Researcher: An isoleucine sits among the charged side chains of a helix on our target, an FkbM domain-containing methyltransferase from Alphaproteobacteria.

The target sequence is: MIIKALQKLKSFGFEPKNILDIGANKGKWTLEVRKKVFINSQYTLIEAIDYNELEKLTIKYNNITFKNLLLDEKEHIVTWYEKRNTGDSIFKENTGYFDDCKEINRKTTTLDLSFSNNEFFDLIKIDCQGAEISILKGGKSLIEKASIIILEVPFMGEYNKGAPNFYEHIEYMNNIGYRVYDIVELHRIKDILIQIDIIFIKKGHHFESKVDNLIKELGR

The starting nanobody, numbered sequentially rather than by an antibody scheme, is: QVQLVESGGGLVQAGGSLRLSCAASGSISGIKAMGWYRQAPGKQRELVAAIASNGEILYADSVKGRFTISRDNAKNTVYLQMNSLKPGDTAVYYCNLIRFLGGTVQRYWGQGTQVTVSS

In silico complex, binder last:
């Protein structure tokens, strides 16, 4: 679904020069999009876990780069849990039940502090297990320069205390000048829709008029 | 801050061999990988071979079995032995060095050396 949606946006003239993949994990999303849609774009991957797979990607592809950052709304110190036996981070496991975890203090940063004023990203994807709004709040300058944002948004998923719900994500994106364009992935557990991936487009972008024209043509 | 000097390019007939070298100098702490990319006219720069600081080696499929990368850690120098050369190997070959410093990738390039394989 995501690949076809991005190919449709490309047919409307979307040709991103710079793509930001936040919560990149091992880089699967970037590799698929690069191969099937935007082969010539520059890709910057951000991931809190220092995966060897990301190093290998930067060696293999000269248009892929990586930053090991823990993003938030502001700089502050957080407790980070590291698995003692393997050196792997248990961040993506996120269980807290393994007694072999090592606690370390780690400083967060913001998107706007991590890039110069001359840097911009035409397409931004954020998949950070509930930190999306906080990351966006730390990136106001970068977000103002973007055209398309992809978020993983909770639907009927588990709500952590104080975590934004579905309506809060939609409201925030509207308030910063973005509207929903498409739903491109559905995450179900036992037939219950837990989370969805949404493409947002910047309001007033040429994509809106292209979409409006297509809809008019279909109504004829 | 980091300087890369390539040597060993030139003209060779198909089936021949060349050996490229690349010496790194300057602020070279934190090296994660060194290797070779190539760029033919009108084409994008592509990986040829790389050797990571942990000894892991990566080759492009098009050169496996013909090219061998090696490293002299004492001299911070990488070598590319190119055997059974084909006209399709004609390109400018660039030395590449990757550092991770402060969680950020830093990528450095040499000036490039021309390899021309005649049929």
């Amino acid at each position: 679904m995501i690949i076809k949606a991005l190919q449709k946006l490309k047919s409307f003239g979307f040709e991103p020069k710079n793509i930001l993949d936040i919560g990149a994990n091992k880089g699967k999303w970037t590799l698929e999009v690069r191969k099937k849609v935007f082969i010539n774009s520059q890709y910057t991957l951000i991931e809190a876990i220092d995966y060897n797979e990301l190093e290998k990607l930067t060696i293999k592809y000269n248009n892929i780069t990586f930053k090991n950052l823990l993003l938030d709304e502001k700089e502050h110190i957080v407790t980070w849990y590291e698995k003692r036996n393997t050196g792997d981070s248990i961040f993506k496991e996120n269980t807290g039940y393994f007694d072999d975890c090592k606690e370390i203090n780690r400083k967060t940063t913001t998107l706007d502090l991590s890039f110069s004023n001359n840097e911009f990203f035409d397409l931004i994807k954020i998949d950070c297990q509930g930190a999306e709004i906080s990351i966006l709040k730390g990136g106001k300058s970068l977000i103002e320069k973007a055209s398309i944002i992809i978020l993983e948004v909770p639907f009927m998923g588990e709500y952590n205390k104080g975590a934004p719900n579905f309506y809060e994500h939609i409201e925030y994106m509207n308030n910063i000048g973005y509207r929903v364009y498409d739903i491109v992935e559905l995450h179900r557990i036992k037939d219950i829709l837990i989370q969805i991936d949404i493409i947002f487009i910047k309001k007033g972008h040429h994509f809106e008029s292209k979409v409006d024209n297509l809809i008019k043509e279909l109504g004829r | 801050q980091v300087q890369l000097v390539e040597s060993g390019g030139g003209l060779v007939q198909a089936g021949g061999s060349l050996r490229l070298s690349c010496a790194a100098s300057g602020s070279i702490s934190g090296i994660k990988a060194m290797g070779w990319y190539r760029q033919a006219p009108g084409k994008q720069r592509e990986l040829v071979a790389a050797i990571a600081s942990n000894g892991e080696i990566l080759y492009a499929d098009s050169v496996k079995g013909r090219f061998t990368i090696s490293r002299d850690n004492a001299k911070n120098t990488v070598y590319l032995q190119m055997n059974s050369l084909k006209p399709g190997d004609t390109a400018v070959y660039y030395c590449n060095l990757i550092r991770f410093l402060g969680g950020t990738v830093q990528r450095y390039w040499g000036q490039g050396t021309q390899v021309t394989v005649s049929s």

How do they meet?

Modeller: That isoleucine, target I59, lies against nanobody A33 and I98, while CDR3 pairs with the target strand carrying F66 and N68. All structures and outcomes here are computed, not measured. Each round mutates the incumbent, the best nanobody so far.

Researcher: The first round is F100V/G103R, in CDR3. F100 rests on target E55, and G103 makes a backbone hydrogen bond with target N68.

Modeller: Predicted affinity falls sharply, and no reliable pose emerges. Arginine may crowd the backbone pairing, but either mutation could be responsible.

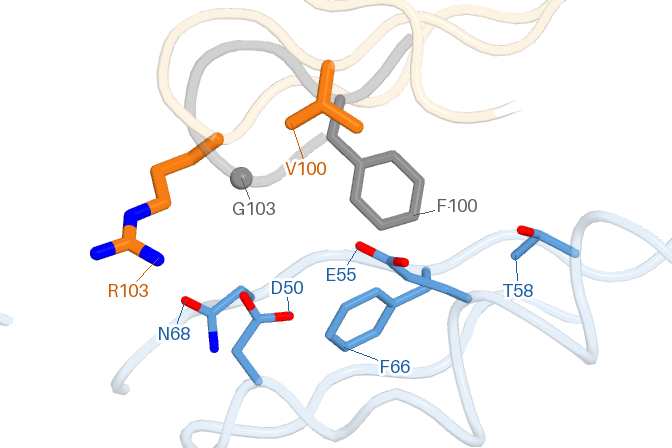
F100V/G103R overlaid on the earlier pose near target E55, F66 and N68, with old side chains gray, new ones orange and target residues blue. The close-ups each come from a single predicted structure, whose polar contacts are dashed; the text goes by what most predictions agree on, which may be fewer bonds.

Researcher: And I98V/T104E/R107K, all in CDR3? I98 touches target I59, T104 grazes target F66 and K67, and R107 lies against target N62 while hydrogen-bonding to the backbone of T58 and Y61.

Modeller: It ranks far lower, with no dependable placement. Valine shortens a hydrophobic contact and lysine lacks arginine's spread of donors, so both are suspects.

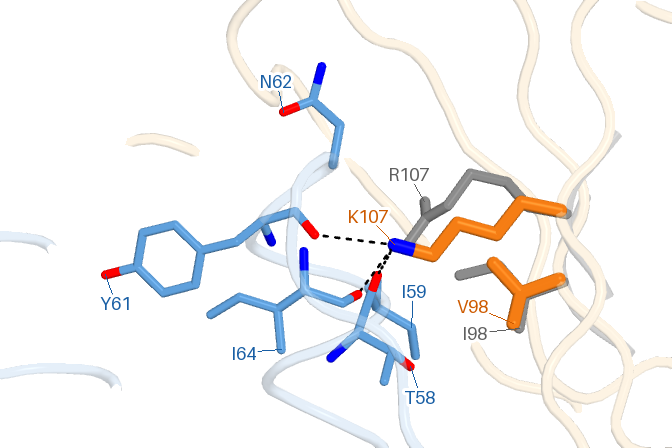
R107K and I98V beside target T58, I59, Y61 and N62.

Researcher: F100W/T104L enlarges the residues facing target E55 and K67.

Modeller: By the model, it is much less likely to bind. The pose is uncertain, so crowding is only a guess.

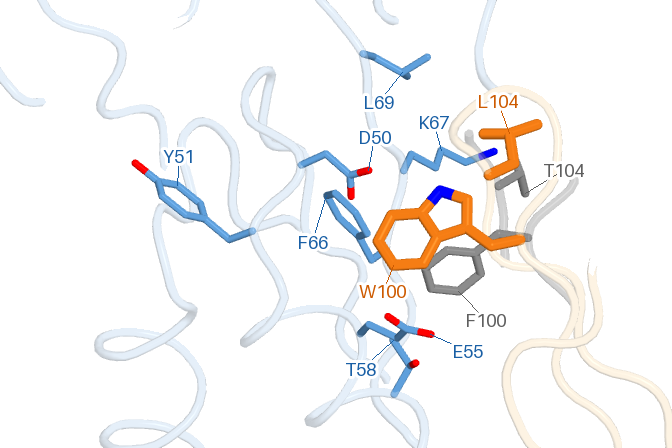
F100W/T104L near target E55, F66 and K67.

Researcher: What about I98F alone, at the contact with target I59?

Modeller: Predicted affinity is far lower, and the model cannot settle on a complex. This spot probably has no room for a ring.

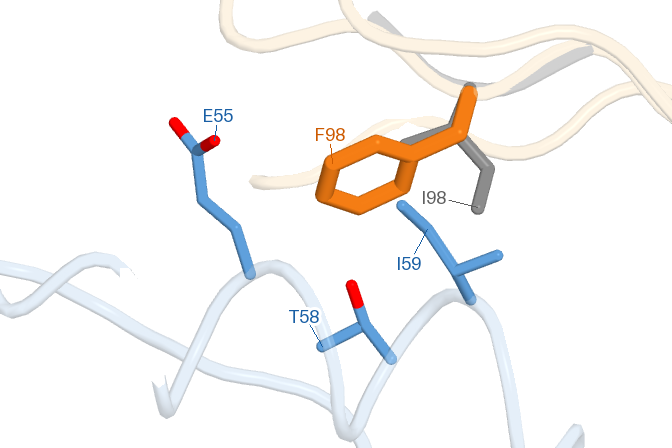
I98F overlaid on the earlier pose, with target E55, T58 and I59.

Researcher: F100I replaces the ring resting on target E55.

Modeller: It ranks higher and becomes the incumbent. I100 touches both E55 and F66 of the target. Nanobody I98 now reaches target T58, and framework Y37 gains a hydrogen bond to the target's N62 backbone. The smaller hydrophobe seems to let CDR3 settle closer.

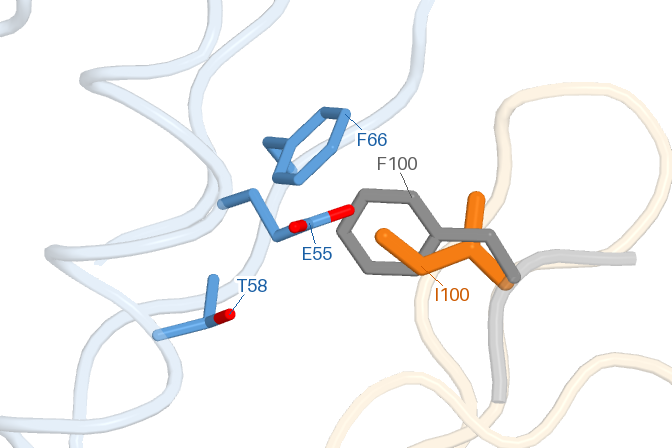
F100I with target E55, T58 and F66.

Researcher: Then S29A/I98V/I100L? S29, in CDR1, has no steady contact. I98 sits on target T58 and I59, and I100 on target E55 and F66.

Modeller: We expect a much weaker binder, with no trustworthy pose. Trimming I98 may loosen the packing, though it isn't tested alone.

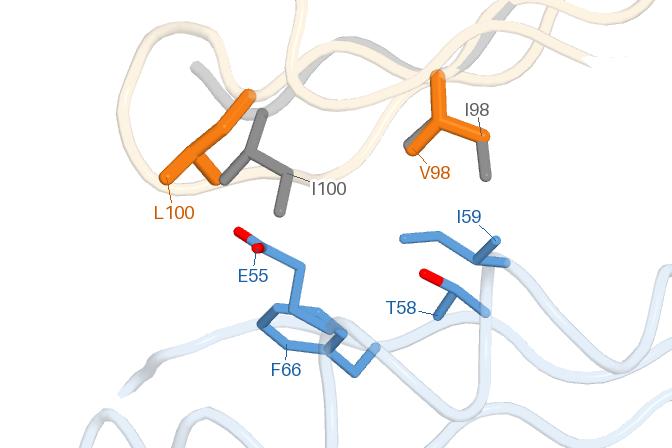
I98V and I100L overlaid on the earlier pose, by target E55, T58, I59 and F66.

Researcher: In L58I/V105T, CDR2's L58 brushes target I59. V105, in CDR3, covers target T58 and F66 and pairs with the F66 backbone.

Modeller: Predicted affinity is lower. I58 packs against target I59, and T105 adds a hydrogen bond to the F66 backbone but stops packing on that residue. The contacts Y37 and I98 just gained disappear, as does I100's with target E55. Those losses may outweigh the new bond.

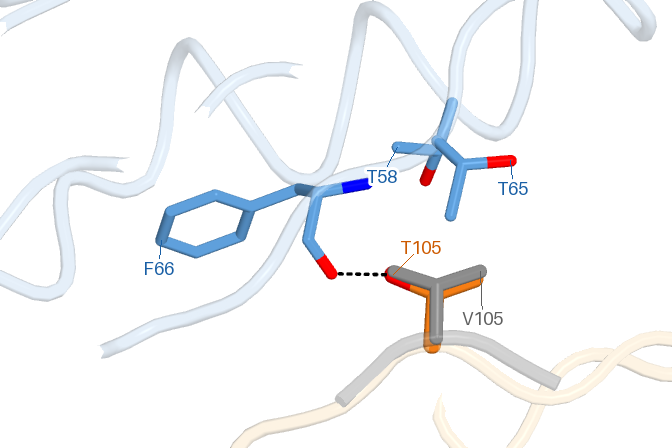
V105T with target T58, T65 and F66.

Researcher: L58T/G103F changes that light contact with target I59 and the glycine paired with target N68.

Modeller: This ranks far lower, without a credible pose. A ring may obstruct the pairing, although L58T could contribute.

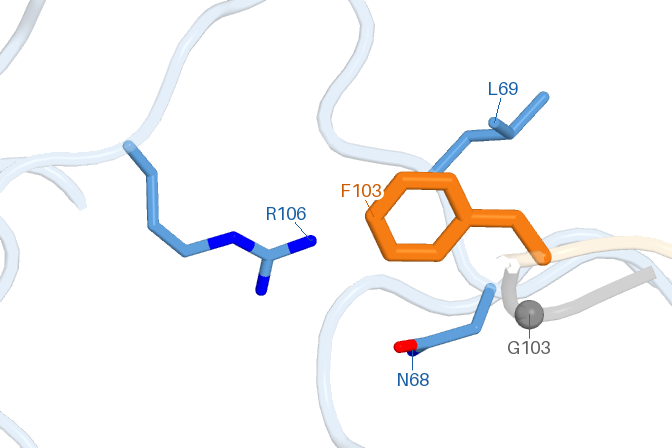
G103F near target N68, L69 and R106.

Researcher: How about I100V/T104E/V105F? All three old residues touch target F66, T104 only faintly.

Modeller: Predicted affinity drops steeply, and the placement is unreliable. Phenylalanine may be too bulky beside the strand, but the effects can't be separated.

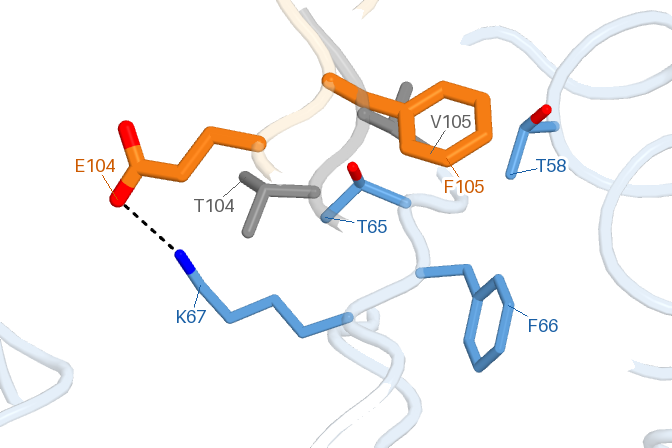
V105F and T104E with target T58, T65, F66 and K67.

Researcher: G103R/V105H alters the residues whose backbones pair with target N68 and F66.

Modeller: The model finds it far less likely to bind and offers no firm pose. Larger side chains may keep the backbones apart.

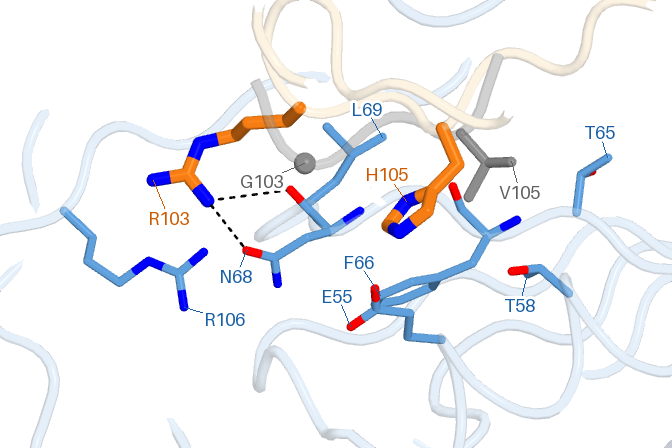
G103R/V105H near target T58, F66 and N68.

Researcher: And K32R/I57L? K32, in CDR1, lies against target E55 and forms a salt bridge with it. I57, in CDR2, makes no lasting contact.

Modeller: Predicted affinity rises, so both are carried forward. R32 keeps the same interactions and L57 stays clear of the target, so the contacts don't explain the gain.

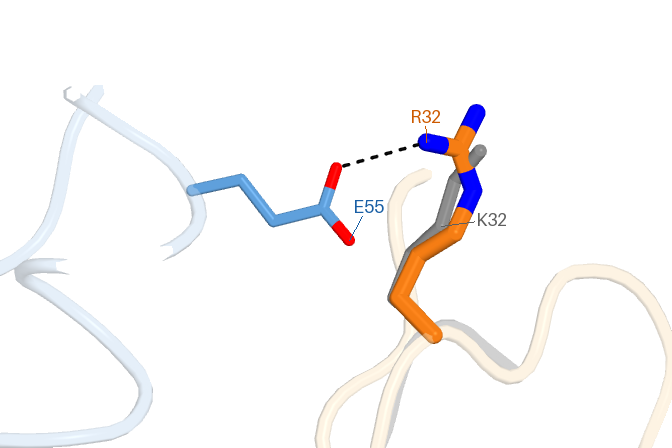
K32R with target E55.

Researcher: Next is A33G/I100L/V105T. CDR1's A33 touches target I59, I100 touches target E55 and F66, and V105 lies on target T58 and F66.

Modeller: This is expected to be a stronger binder and becomes the incumbent. G33 and L100 make only faint contacts, and I98 loses target T58. But T105 packs on target T58 and T65 and adds a hydrogen bond to the F66 backbone. Nanobody R32 gains a salt bridge to target D50, and nanobody S53 hydrogen-bonds to target E55. Glycine may make room for this polar network. I100L and V105T each appeared in a losing combination, so context seems to matter.

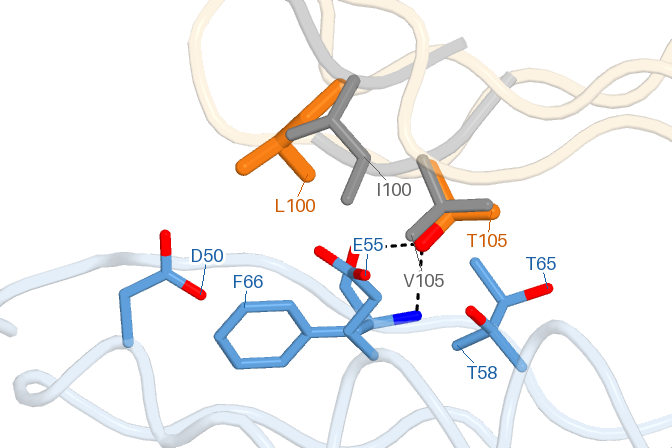
V105T and I100L with target D50, E55, T58, T65 and F66.

Researcher: R32A removes the side chain bridging target D50 and E55.

Modeller: Predicted affinity falls. A32 still touches E55, but the salt bridges go, along with the hydrogen bonds from nanobody S53 to target E55 and nanobody T104 to target K67. A little extra packing elsewhere doesn't compensate, suggesting that this acidic patch favors a positive partner.

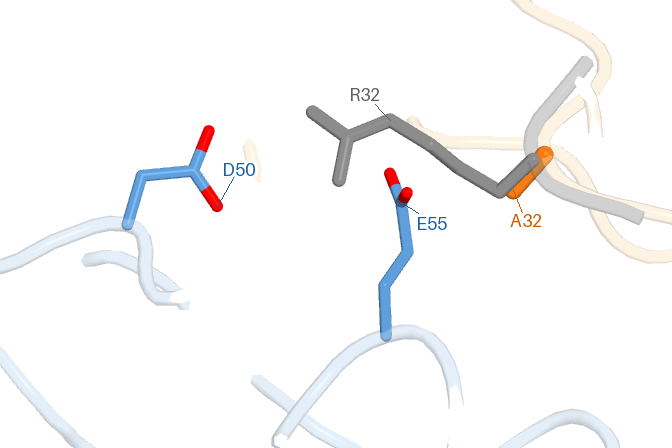
R32A with target D50 and E55.

Researcher: What of G33A/N54S/T104S? G33 grazes target I59, and CDR2's N54 grazes target N52 and E55. T104 packs against target K67 and hydrogen-bonds to it.

Modeller: It ranks lower. A33 regains packing on I59, S54 loses touch, and S104 keeps only the hydrogen bond. Nanobody Y37 loses its bonds to the backbone of target K60, Y61 and N62, perhaps because the nanobody shifts. No single mutation can be blamed.

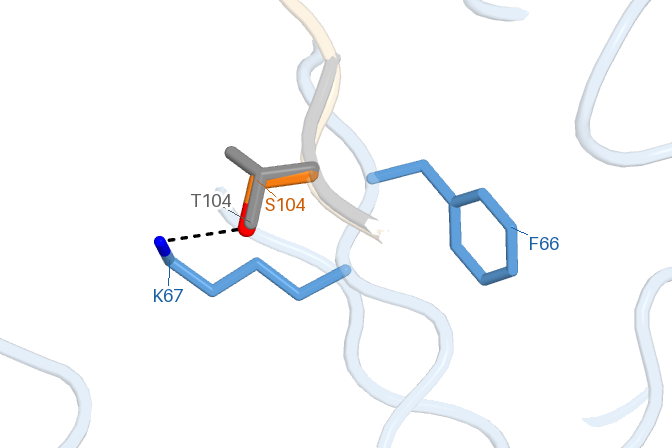
T104S with target F66 and K67.

Researcher: I28L/S29A changes CDR1 residues with no steady target contact.

Modeller: Predicted affinity is essentially unchanged, and the incumbent stays. Nanobody L100 packs more closely on target F66, but both new residues remain outside the interface, which probably explains the tie.

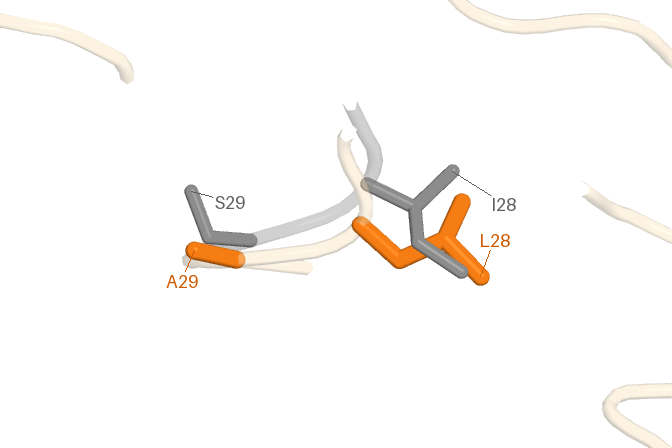
I28L/S29A, with no target residue close enough to draw.

Researcher: R32N/G33L/G103E alters the bridges to target D50 and E55, the glycine near target I59 and the one paired with target N68.

Modeller: It is expected to be a far weaker binder, with no convincing pose. Lost charge or crowding at either glycine could account for that.

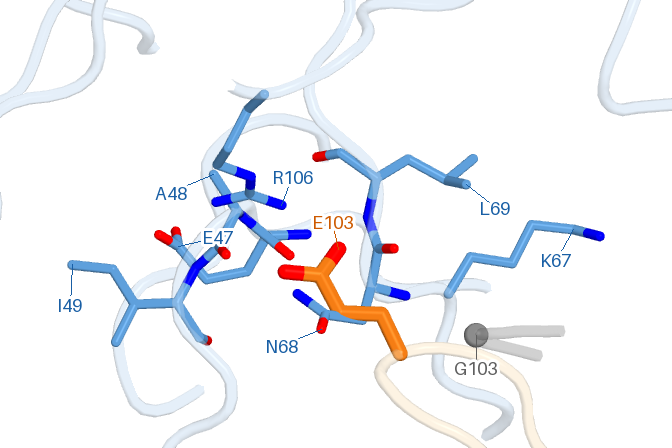
G103E overlaid on the earlier pose near target K67, N68 and R106.

Researcher: And L58I by itself? The leucine now rests on target K56 and I59.

Modeller: It ranks about the same, so leucine stays. I58 keeps I59 and trades target K56 for K60, apparently an even exchange of hydrophobic contact.

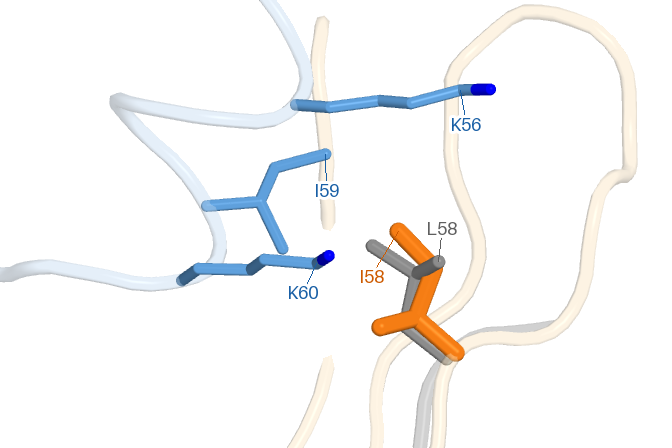
L58I with target K56, I59 and K60.

Researcher: L58Q/I98L/T104F changes L58 on target K56 and I59, I98 on target I59, and T104 on target K67.

Modeller: Predicted affinity is much lower, and the pose is unresolved. Disturbed packing around I59 and a lost hydroxyl beside K67 are both plausible causes.

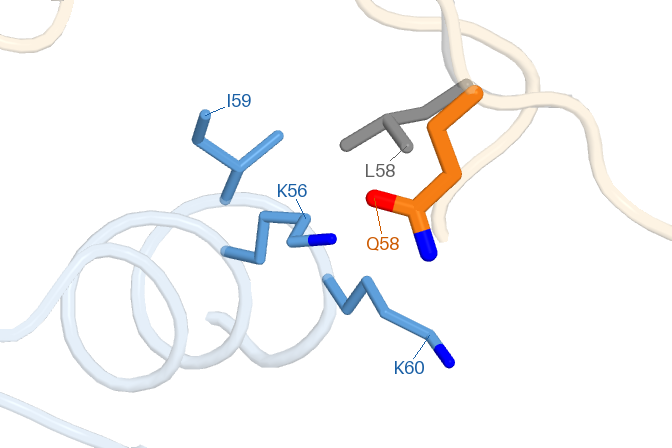
L58Q overlaid on the earlier pose, with target K56, I59 and K60.

Researcher: Which design comes out best overall?

Modeller: The one carrying K32R/A33G/I57L/F100L/V105T. Its predicted affinity is far higher than the starting nanobody's, and its interface is modelled with confidence.

Its sequence is: QVQLVESGGGLVQAGGSLRLSCAASGSISGIRGMGWYRQAPGKQRELVAAIASNGELLYADSVKGRFTISRDNAKNTVYLQMNSLKPGDTAVYYCNLIRLLGGTTQRYWGQGTQVTVSS

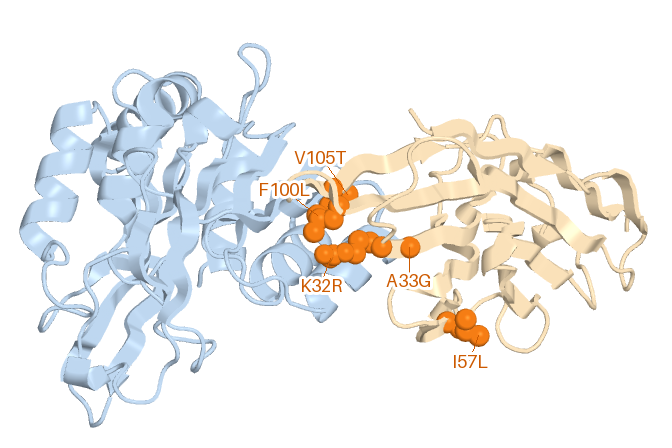
The final complex, with the target pale blue, the nanobody pale orange and side chains differing from the start as orange spheres.

Researcher: So what does this target want?

Modeller: The predictions favor aliphatic cover for target I59, from nanobody I98 and leucine or isoleucine at 58. Target D50 and E55 suit arginine at nanobody position 32, supported by S53, with little bulk at 33. Along the target strand, they favor glycine at nanobody 103, threonine at 104, a small branched residue at 105, and isoleucine or leucine at 100, depending on its neighbors. Nanobody Y37 and R107 hydrogen-bond to the backbone around target Y61 and N62, while nanobody E56 pairs with target K56.

Avoid a ring at 98 and losing the charge at 32. Every variant replacing I98 or G103, or putting a ring at 104 or 105, also ranks far lower, though most of that evidence comes from combined mutations.